# Fitting a minibinder to a hydrophobic site on YkgD

A surface rich in leucines and aromatic rings poses a problem of fit: a binder must cover the nonpolar side chains without crowding them, while finding partners for the polar groups it buries. This site on YkgD, a transcriptional regulator from Enterobacteriaceae, combines such a surface with exposed backbone and acidic residues at its rim.

Target sequence, possibly a single domain: MDALSRLLMLNAPQGTIDKNCVLGSDWQLPHGAGELSVIRWHALTQGAAKLEMPTGEIFTLRPGNVVLLPQNSAHRLSHVDNESTCIVCGTLRLQHSARYFLTSLPETLFFSTG

Starting binder, 82 residues: EIRFKGPVSPAVRAFGKALAYFVQDMIRAYDESDPEEVKTYVAPATLTYKDENGEIRRYRITATIRKENGKLTAVLDAKELN

This is the structural model for those sequences.
Amino acid sequence: MDALSRLLMLNAPQGTIDKNCVLGSDWQLPHGAGELSVIRWHALTQGAAKLEMPTGEIFTLRPGNVVLLPQNSAHRLSHVDNESTCIVCGTLRLQHSARYFLTSLPETLFFSTG
Amino acid sequence: EIRFKGPVSPAVRAFGKALAYFVQDMIRAYDESDPEEVKTYVAPATLTYKDENGEIRRYRITATIRKENGKLTAVLDAKELN
Repeated sequence: MDALSRLLMLNAPQGTIDKNCVLGSDWQLPHGAGELSVIRWHALTQGAAKLEMPTGEIFTLRPGNVVLLPQNSAHRLSHVDNESTCIVCGTLRLQHSARYFLTSLPETLFFSTG
Repeated sequence: EIRFKGPVSPAVRAFGKALAYFVQDMIRAYDESDPEEVKTYVAPATLTYKDENGEIRRYRITATIRKENGKLTAVLDAKELN
């Protein structure tokens, strides 16, 4: 059994959906840094949003885009324009031992569900 | 389609893909609304990557997702295929 199999089988990631936010215009949602064994994620379902990292890097989220934060880094979500925005937010929880694998991932994982 | 910023090892890339598929399955299960019923979704997928030794590693990754009274909880597991 290789290292990836041991990680996934012995540390079975658990997930929840925590919020389904419906936001008008002119909004910001700041998030502080969190536990290293927890991954927060955001899925944009309607409208658009900006995600800003502490480094100043900015990502634009469109419907179907998802961002994961494997290191549970601080970040800020904000409006792009005056569109109505819907965002689903959730978490993945791994056992404490998985955190050194998580630090091997980029600070953001960005993908589309479309 | 999953995009990584910067170079990552094949194992790290596979791990990131497994997490991304897991979240995708959770979102799909969430979009199926039936607040009156407890439902369990089982979403298997195959994950393949080439390791550092050039060997092809194949996994069945399975998301088991329970939706109960508007709350969604999920577990991801993996089994290596021959």

The binder laid its first helix across the site, flanked by its N-terminal loop and its strands. Each trial mutated the parent, meaning the best design so far. All structures, and all verdicts on whether binding rose, fell or held, came from computation rather than experiment.

## Trial 1: K5N, Q24L and A74Y

With K5N, Q24L and A74Y, the binder was predicted to bind less tightly. In its loop, N5 reduced a salt bridge with target E57 to a hydrogen bond, while L24 in the helix reached target V66. On the third strand, Y74 kept its backbone bond to target G15 and added contacts including W41 and L92. The pose shifted, suggesting that the ring needed more room than was available. The starting design remained the parent.

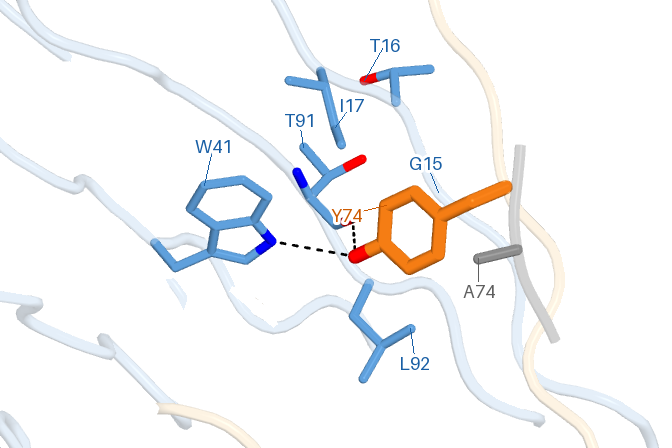
Binder A74Y with target G15, T16, I17, W41, T91 and L92, showing the old side chain in gray, the new in orange and the target in blue. Only one of the repeated predictions is pictured each time, with dashes for its possible hydrogen bonds; the description keeps to bonds found in a majority of the models.

## Trial 2: R3Y, F4Q and V23S

Binding was evaluated for R3Y, F4Q and V23S, which hurt it badly in the prediction. Binder V23 had nestled among target W41, L68, L92 and F111, but serine reached only W41. In the loop, Y3 lost a backbone bond to target F110, and Q4 traded P106 and L109 for F111. Putting polar groups into two greasy patches probably contributed, and the variant was discarded.

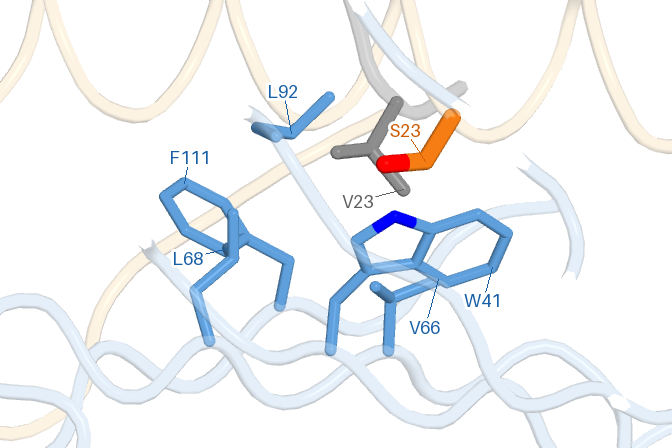
Binder V23S with target W41, V66, L68, L92 and F111.

## Trial 3: F15Y, K79V and E80R

F15Y, K79V and E80R were flagged for a possible gain in predicted affinity. In the binder's helix, Y15 stayed against target L7, L8 and F101, gave up L4, L102 and L105, and hydrogen-bonded to the N11 backbone. On the third strand, R80 turned a like-charge encounter with target D2 into a salt bridge, while position 79 made no lasting contact before or after. Either polar pairing could have helped. All three mutations were carried forward.

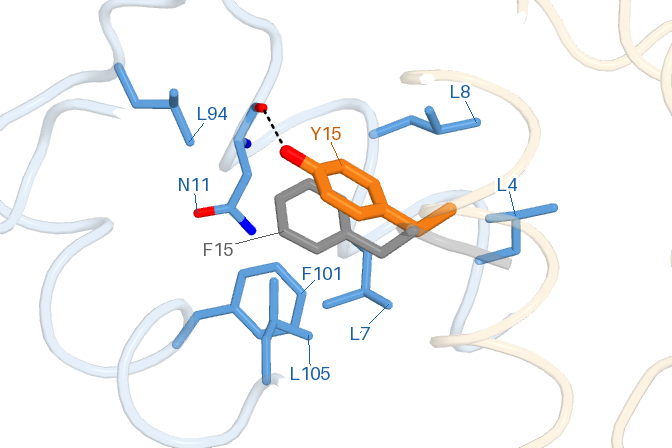
Binder F15Y with target L4, L7, L8, N11, L94, F101 and L105.

## Trial 4: L19V, I61M and R80Y

The predicted effect of L19V, I61M and R80Y on binding was detrimental. Binder L19 had rested on target P13 and L68, whereas the shorter valine only grazed L68 and L92. Y80 gave up the salt bridge to target D2. M61, on the second strand, newly reached target L8, apparently too little to compensate. The parent was kept.

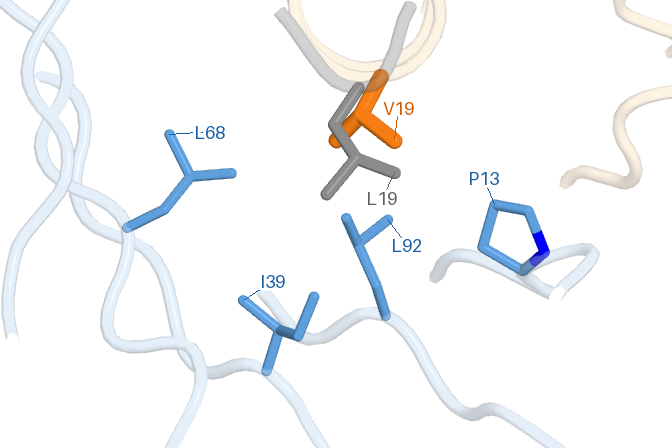
Binder L19V with target P13, I39, L68 and L92.

## Trial 5: R3W, F4V and L19W

Next to the parent, the R3W, F4V and L19W variant was predicted to bind worse and was dropped. Binder W19 spread across target I39, L68, L92, L102, L105 and L109, and W3 met S112. However, V4 loosened the loop's hold on target L109, and binder K5 lost its salt bridge. The bulky indole may have disturbed neighboring contacts even as it made its own.

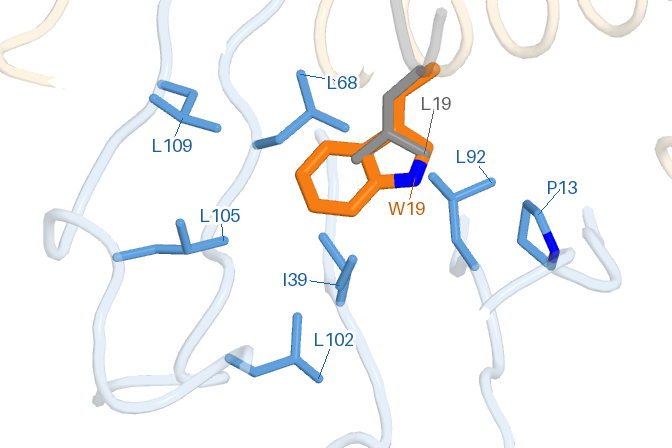
Binder L19W with target P13, I39, L68, L92, L102, L105 and L109.

## Trial 6: F4Y, L19M and M26L

With F4Y, L19M and M26L, modelled binding weakened, so the parent stood. Binder Y4 still touched target L109, and M19 exchanged L68 for L92. Farther along the helix, L26 kept target G15 but swapped T16 and W41 for I17, and binder L72 lost a backbone bond to I17. These conservative substitutions perhaps unsettled a close fit, with no clear single cause.

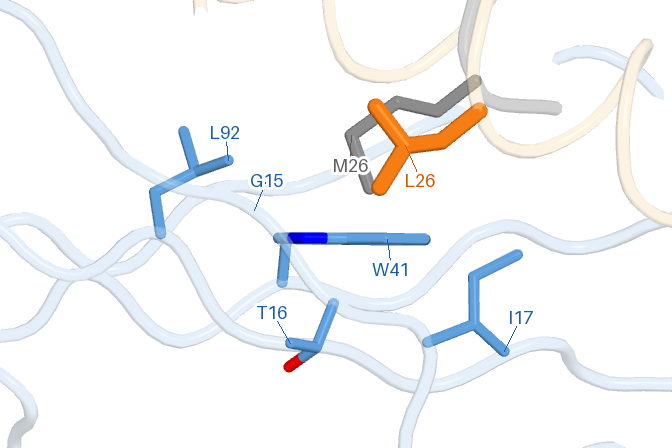
Binder M26L with target G15, T16, I17, W41 and L92.

## Trial 7: V8R and Y49E

V8R and Y49E were evaluated together and hurt predicted binding. In the binder's loop, R8 kept valine's contact with target P106 and added a hydrogen bond to the S104 backbone. On the first strand, Y49 had covered target D2 and L4, but glutamate held neither, plausibly because it lacked the ring and shared the charge of D2. Neither mutation was retained.

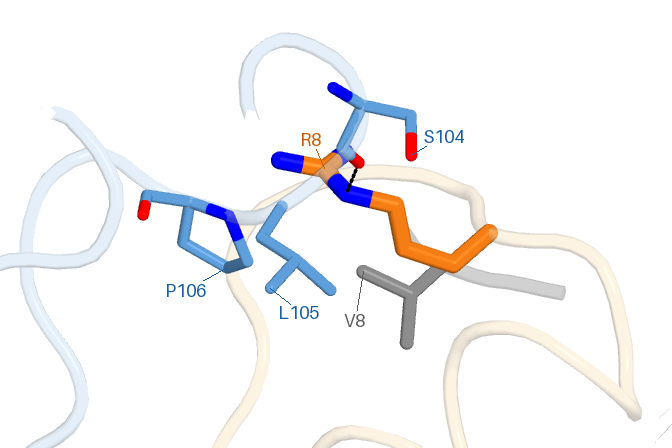
Binder V8R with target S104, L105 and P106.

## Trial 8: Y15L and F22H

Y15L and F22H were flagged for a large possible loss of predicted affinity. Binder Y15 had engaged target L7, L8, N11 and F101, while F22 had covered P13, G15 and L92. The variant had no reliable pose, so its contacts could not be read. Losing one ring and making the other smaller and more polar may have undermined the helix's seat. The parent was unchanged.

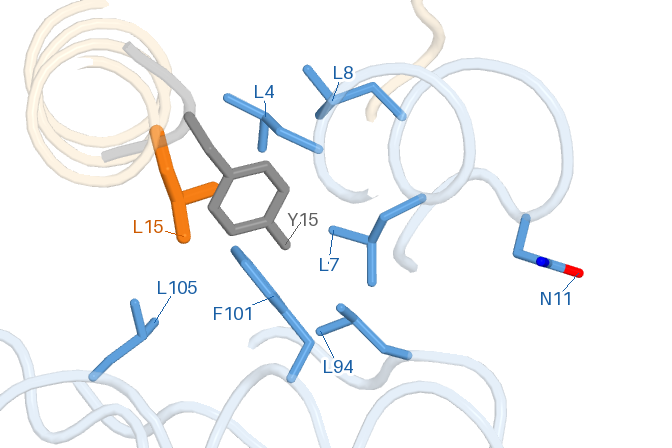
Binder Y15L with target L4, L7, L8, N11, L94, F101 and L105.

## Trial 9: G16L and Y59H

The computed effect of G16L and Y59H on binding was favorable. Binder G16 had only skimmed target L109, whereas leucine extended from the helix onto L105, P106 and L109. On the second strand, H59 preserved tyrosine's hydrogen bonds to target D2 and S5 and its contact with L4, but lost L8. Filling a nonpolar gap seemed the likelier benefit, although neither mutation was tested alone. Both entered the new parent.

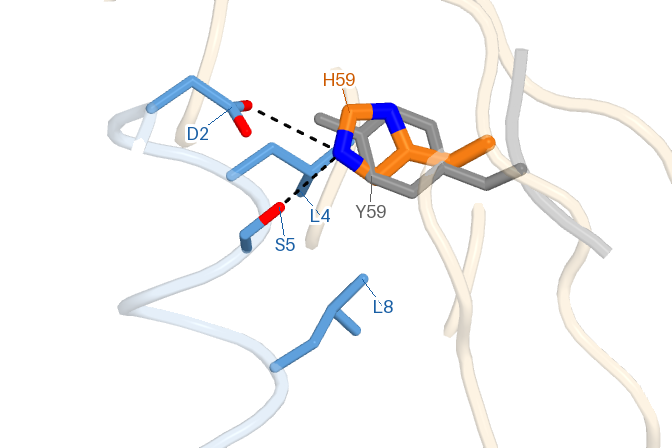
Binder Y59H with target D2, L4, S5 and L8.

## Trial 10: E1D and A20G

Compared with the parent, the E1D and A20G variant was expected to bind about equally well. At the binder's N-terminus, D1 formed a backbone bond with target S112, where glutamate had only brushed F110 and F111. In the helix, G20 lost most of alanine's contact with target F111. The changes may have offset each other or mattered little, and were not adopted.

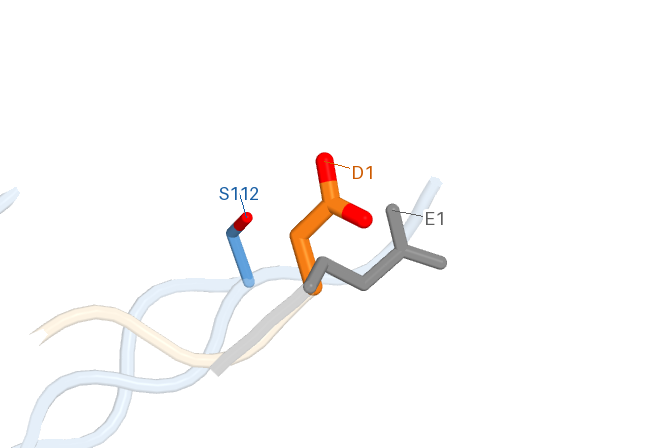
Binder E1D with target S112.

## Trial 11: Y30I and R80I

With Y30I and R80I, the binder was predicted to hold the target about as tightly. Late in its helix, I30 kept target I17 and exchanged N20 for V88, a suitable nonpolar partner. Binder I80 touched target D2 without a salt bridge, suggesting that this charge pair was dispensable here. The parent stayed.

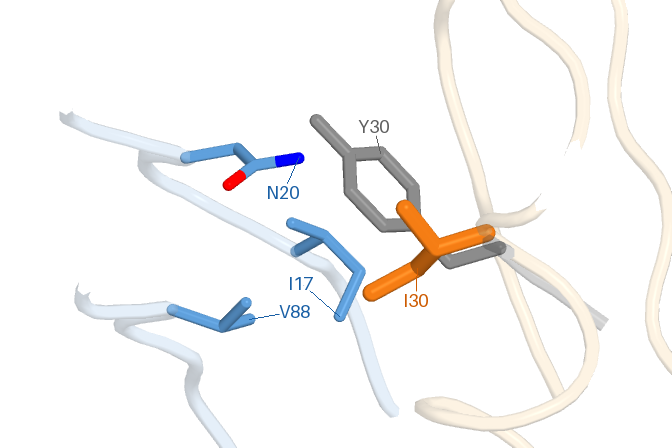
Binder Y30I with target I17, N20 and V88.

## Trial 12: A18K, V23I and L72F

A18K, V23I and L72F, evaluated together, sharply hurt computed binding and were rejected. Binder K18 lost alanine's faint touch on target L8, and F72 met I17 as leucine had. I23 kept target W41 and L68 and gained V66, but left L92 and F111 as the pose shifted. Together with the serine variant, this suggested a pocket sized for valine, though both had accompanying mutations.

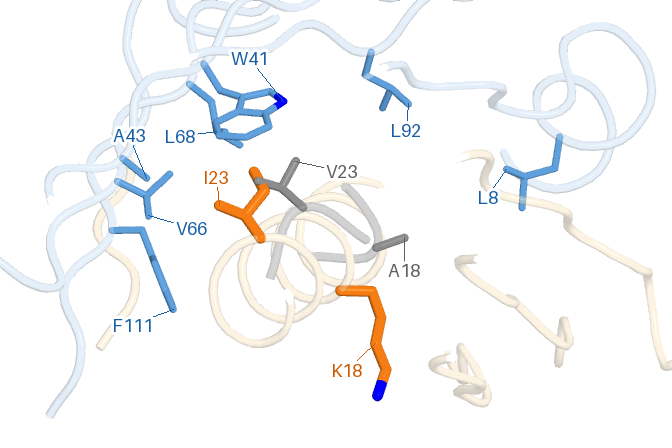
Binder V23I and A18K with target L8, W41, A43, V66, L68, L92 and F111.

## Trial 13: F4Y and K5P

F4Y and K5P raised a flag for a possible drop in predicted affinity. Binder F4 had lain on target P106 and L109, but Y4 found no stable partner. P5 touched target P106 at the cost of the E57 salt bridge. Because tyrosine had reached L109 in trial 6, proline may have reshaped the loop. The parent was retained.

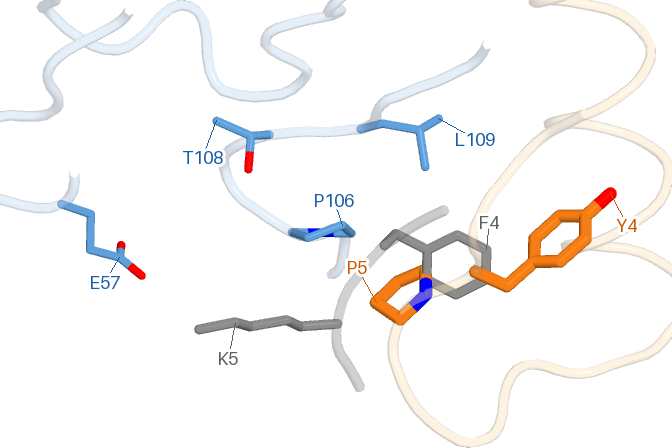
Binder K5P and F4Y with target E57, P106, T108 and L109.

## Trial 14: F4M, G6K and D31Q

The modelled effect of F4M, G6K and D31Q on binding was roughly neutral, leaving the parent in place. Binder M4 preserved the contacts with target P106 and L109, suggesting that a flexible nonpolar chain could replace the ring. K6 newly met target P106 as binder V8 and L16 lost it. Q31, in the helix, merely brushed target T45.

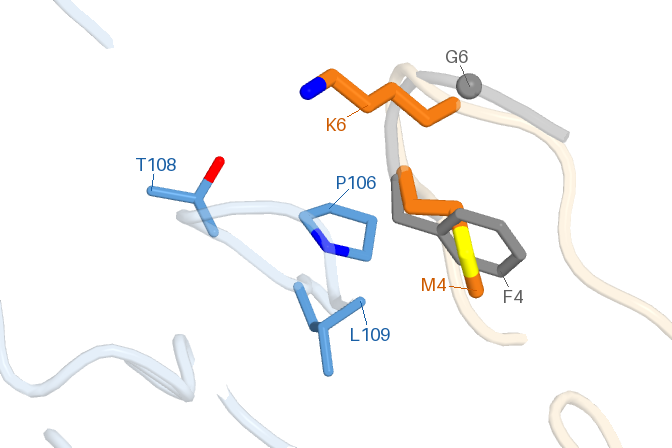
Binder F4M and G6K with target P106, T108 and L109.

## Trial 15: M26I and V75Y

Beside the parent, the M26I and V75Y variant was predicted to bind about as well and was not kept. Binder I26 traded target G15 and T16 for I17 but retained W41, which leucine had lost in trial 6, hinting that this contact mattered. On the third strand, Y75 lay against target Q14 just as valine had.

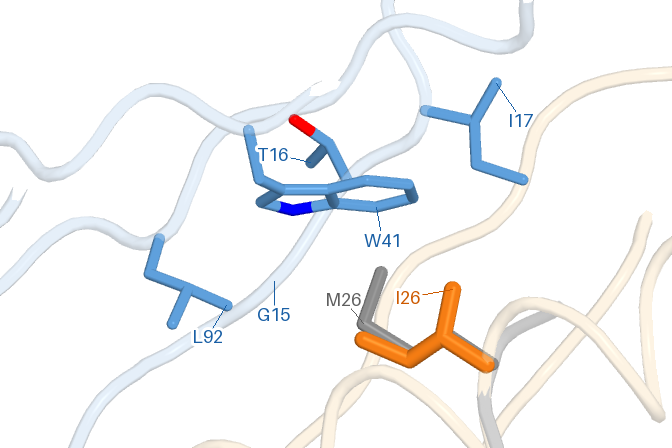
Binder M26I with target G15, T16, I17, W41 and L92.

## Trial 16: Y15W, A20G and R80Y

With Y15W, A20G and R80Y, predicted binding fell, and the parent stood. Binder W15 kept tyrosine's contacts, including the bond to the target N11 backbone, and added L94. G20 withdrew from target F111, and Y80 lost the D2 salt bridge, but similar losses had been tolerated in trials 10 and 11. Binder L16 also slipped off target L105 and P106, so the larger indole may have crowded the helix.

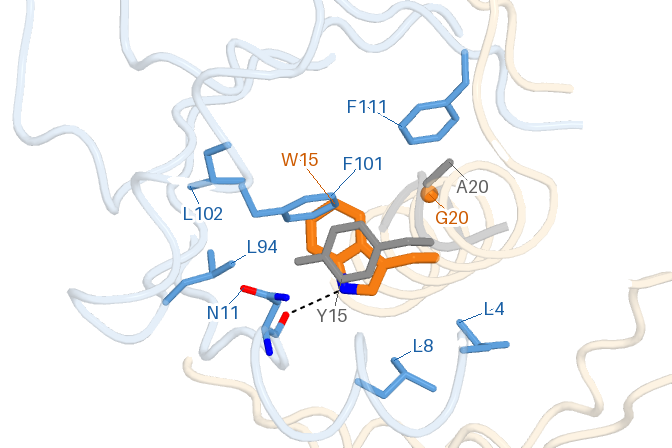
Binder Y15W and A20G with target L4, L8, N11, L94, F101, L102 and F111.

## What this target wants from a binder

The best design came from trial 9 and carried F15Y, G16L, Y59H, K79V and E80R. It was predicted to bind far better than the start, with a confidently modelled interface.

Final binder: EIRFKGPVSPAVRAYLKALAYFVQDMIRAYDESDPEEVKTYVAPATLTYKDENGEIRRHRITATIRKENGKLTAVLDAVRLN

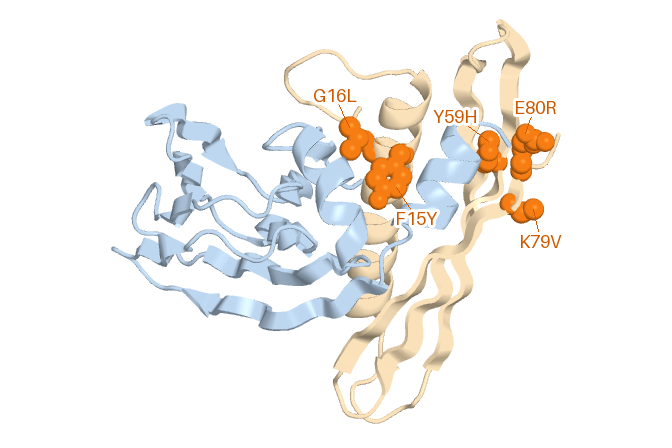
The final complex, with the target in pale blue, the binder in pale orange and side chains that differ from the start as orange spheres.

The predictions favored a closely fitted hydrophobic helix, although grouped mutations left individual contributions uncertain. On the binder, that meant tyrosine at 15 reaching the target N11 backbone, leucine at 16 against target L105, P106 and L109, leucine at 19, phenylalanine at 22 and valine at 23. Methionine or isoleucine suited position 26, beside target W41.

At the edges, the predictions favored phenylalanine or methionine at binder position 4 and lysine at 5, facing target E57. Around target D2 and L4, they favored binder Y49 and a hydrogen-bonding H59, with arginine or isoleucine at 80.

Disfavored designs put acids near target D2, polar side chains at binder positions 4, 22 or 23, or bulky rings at 19 or 74. Resizing binder residues 15, 19 or 23 in either direction also accompanied weaker predicted binding, even when the new side chain touched more of the target.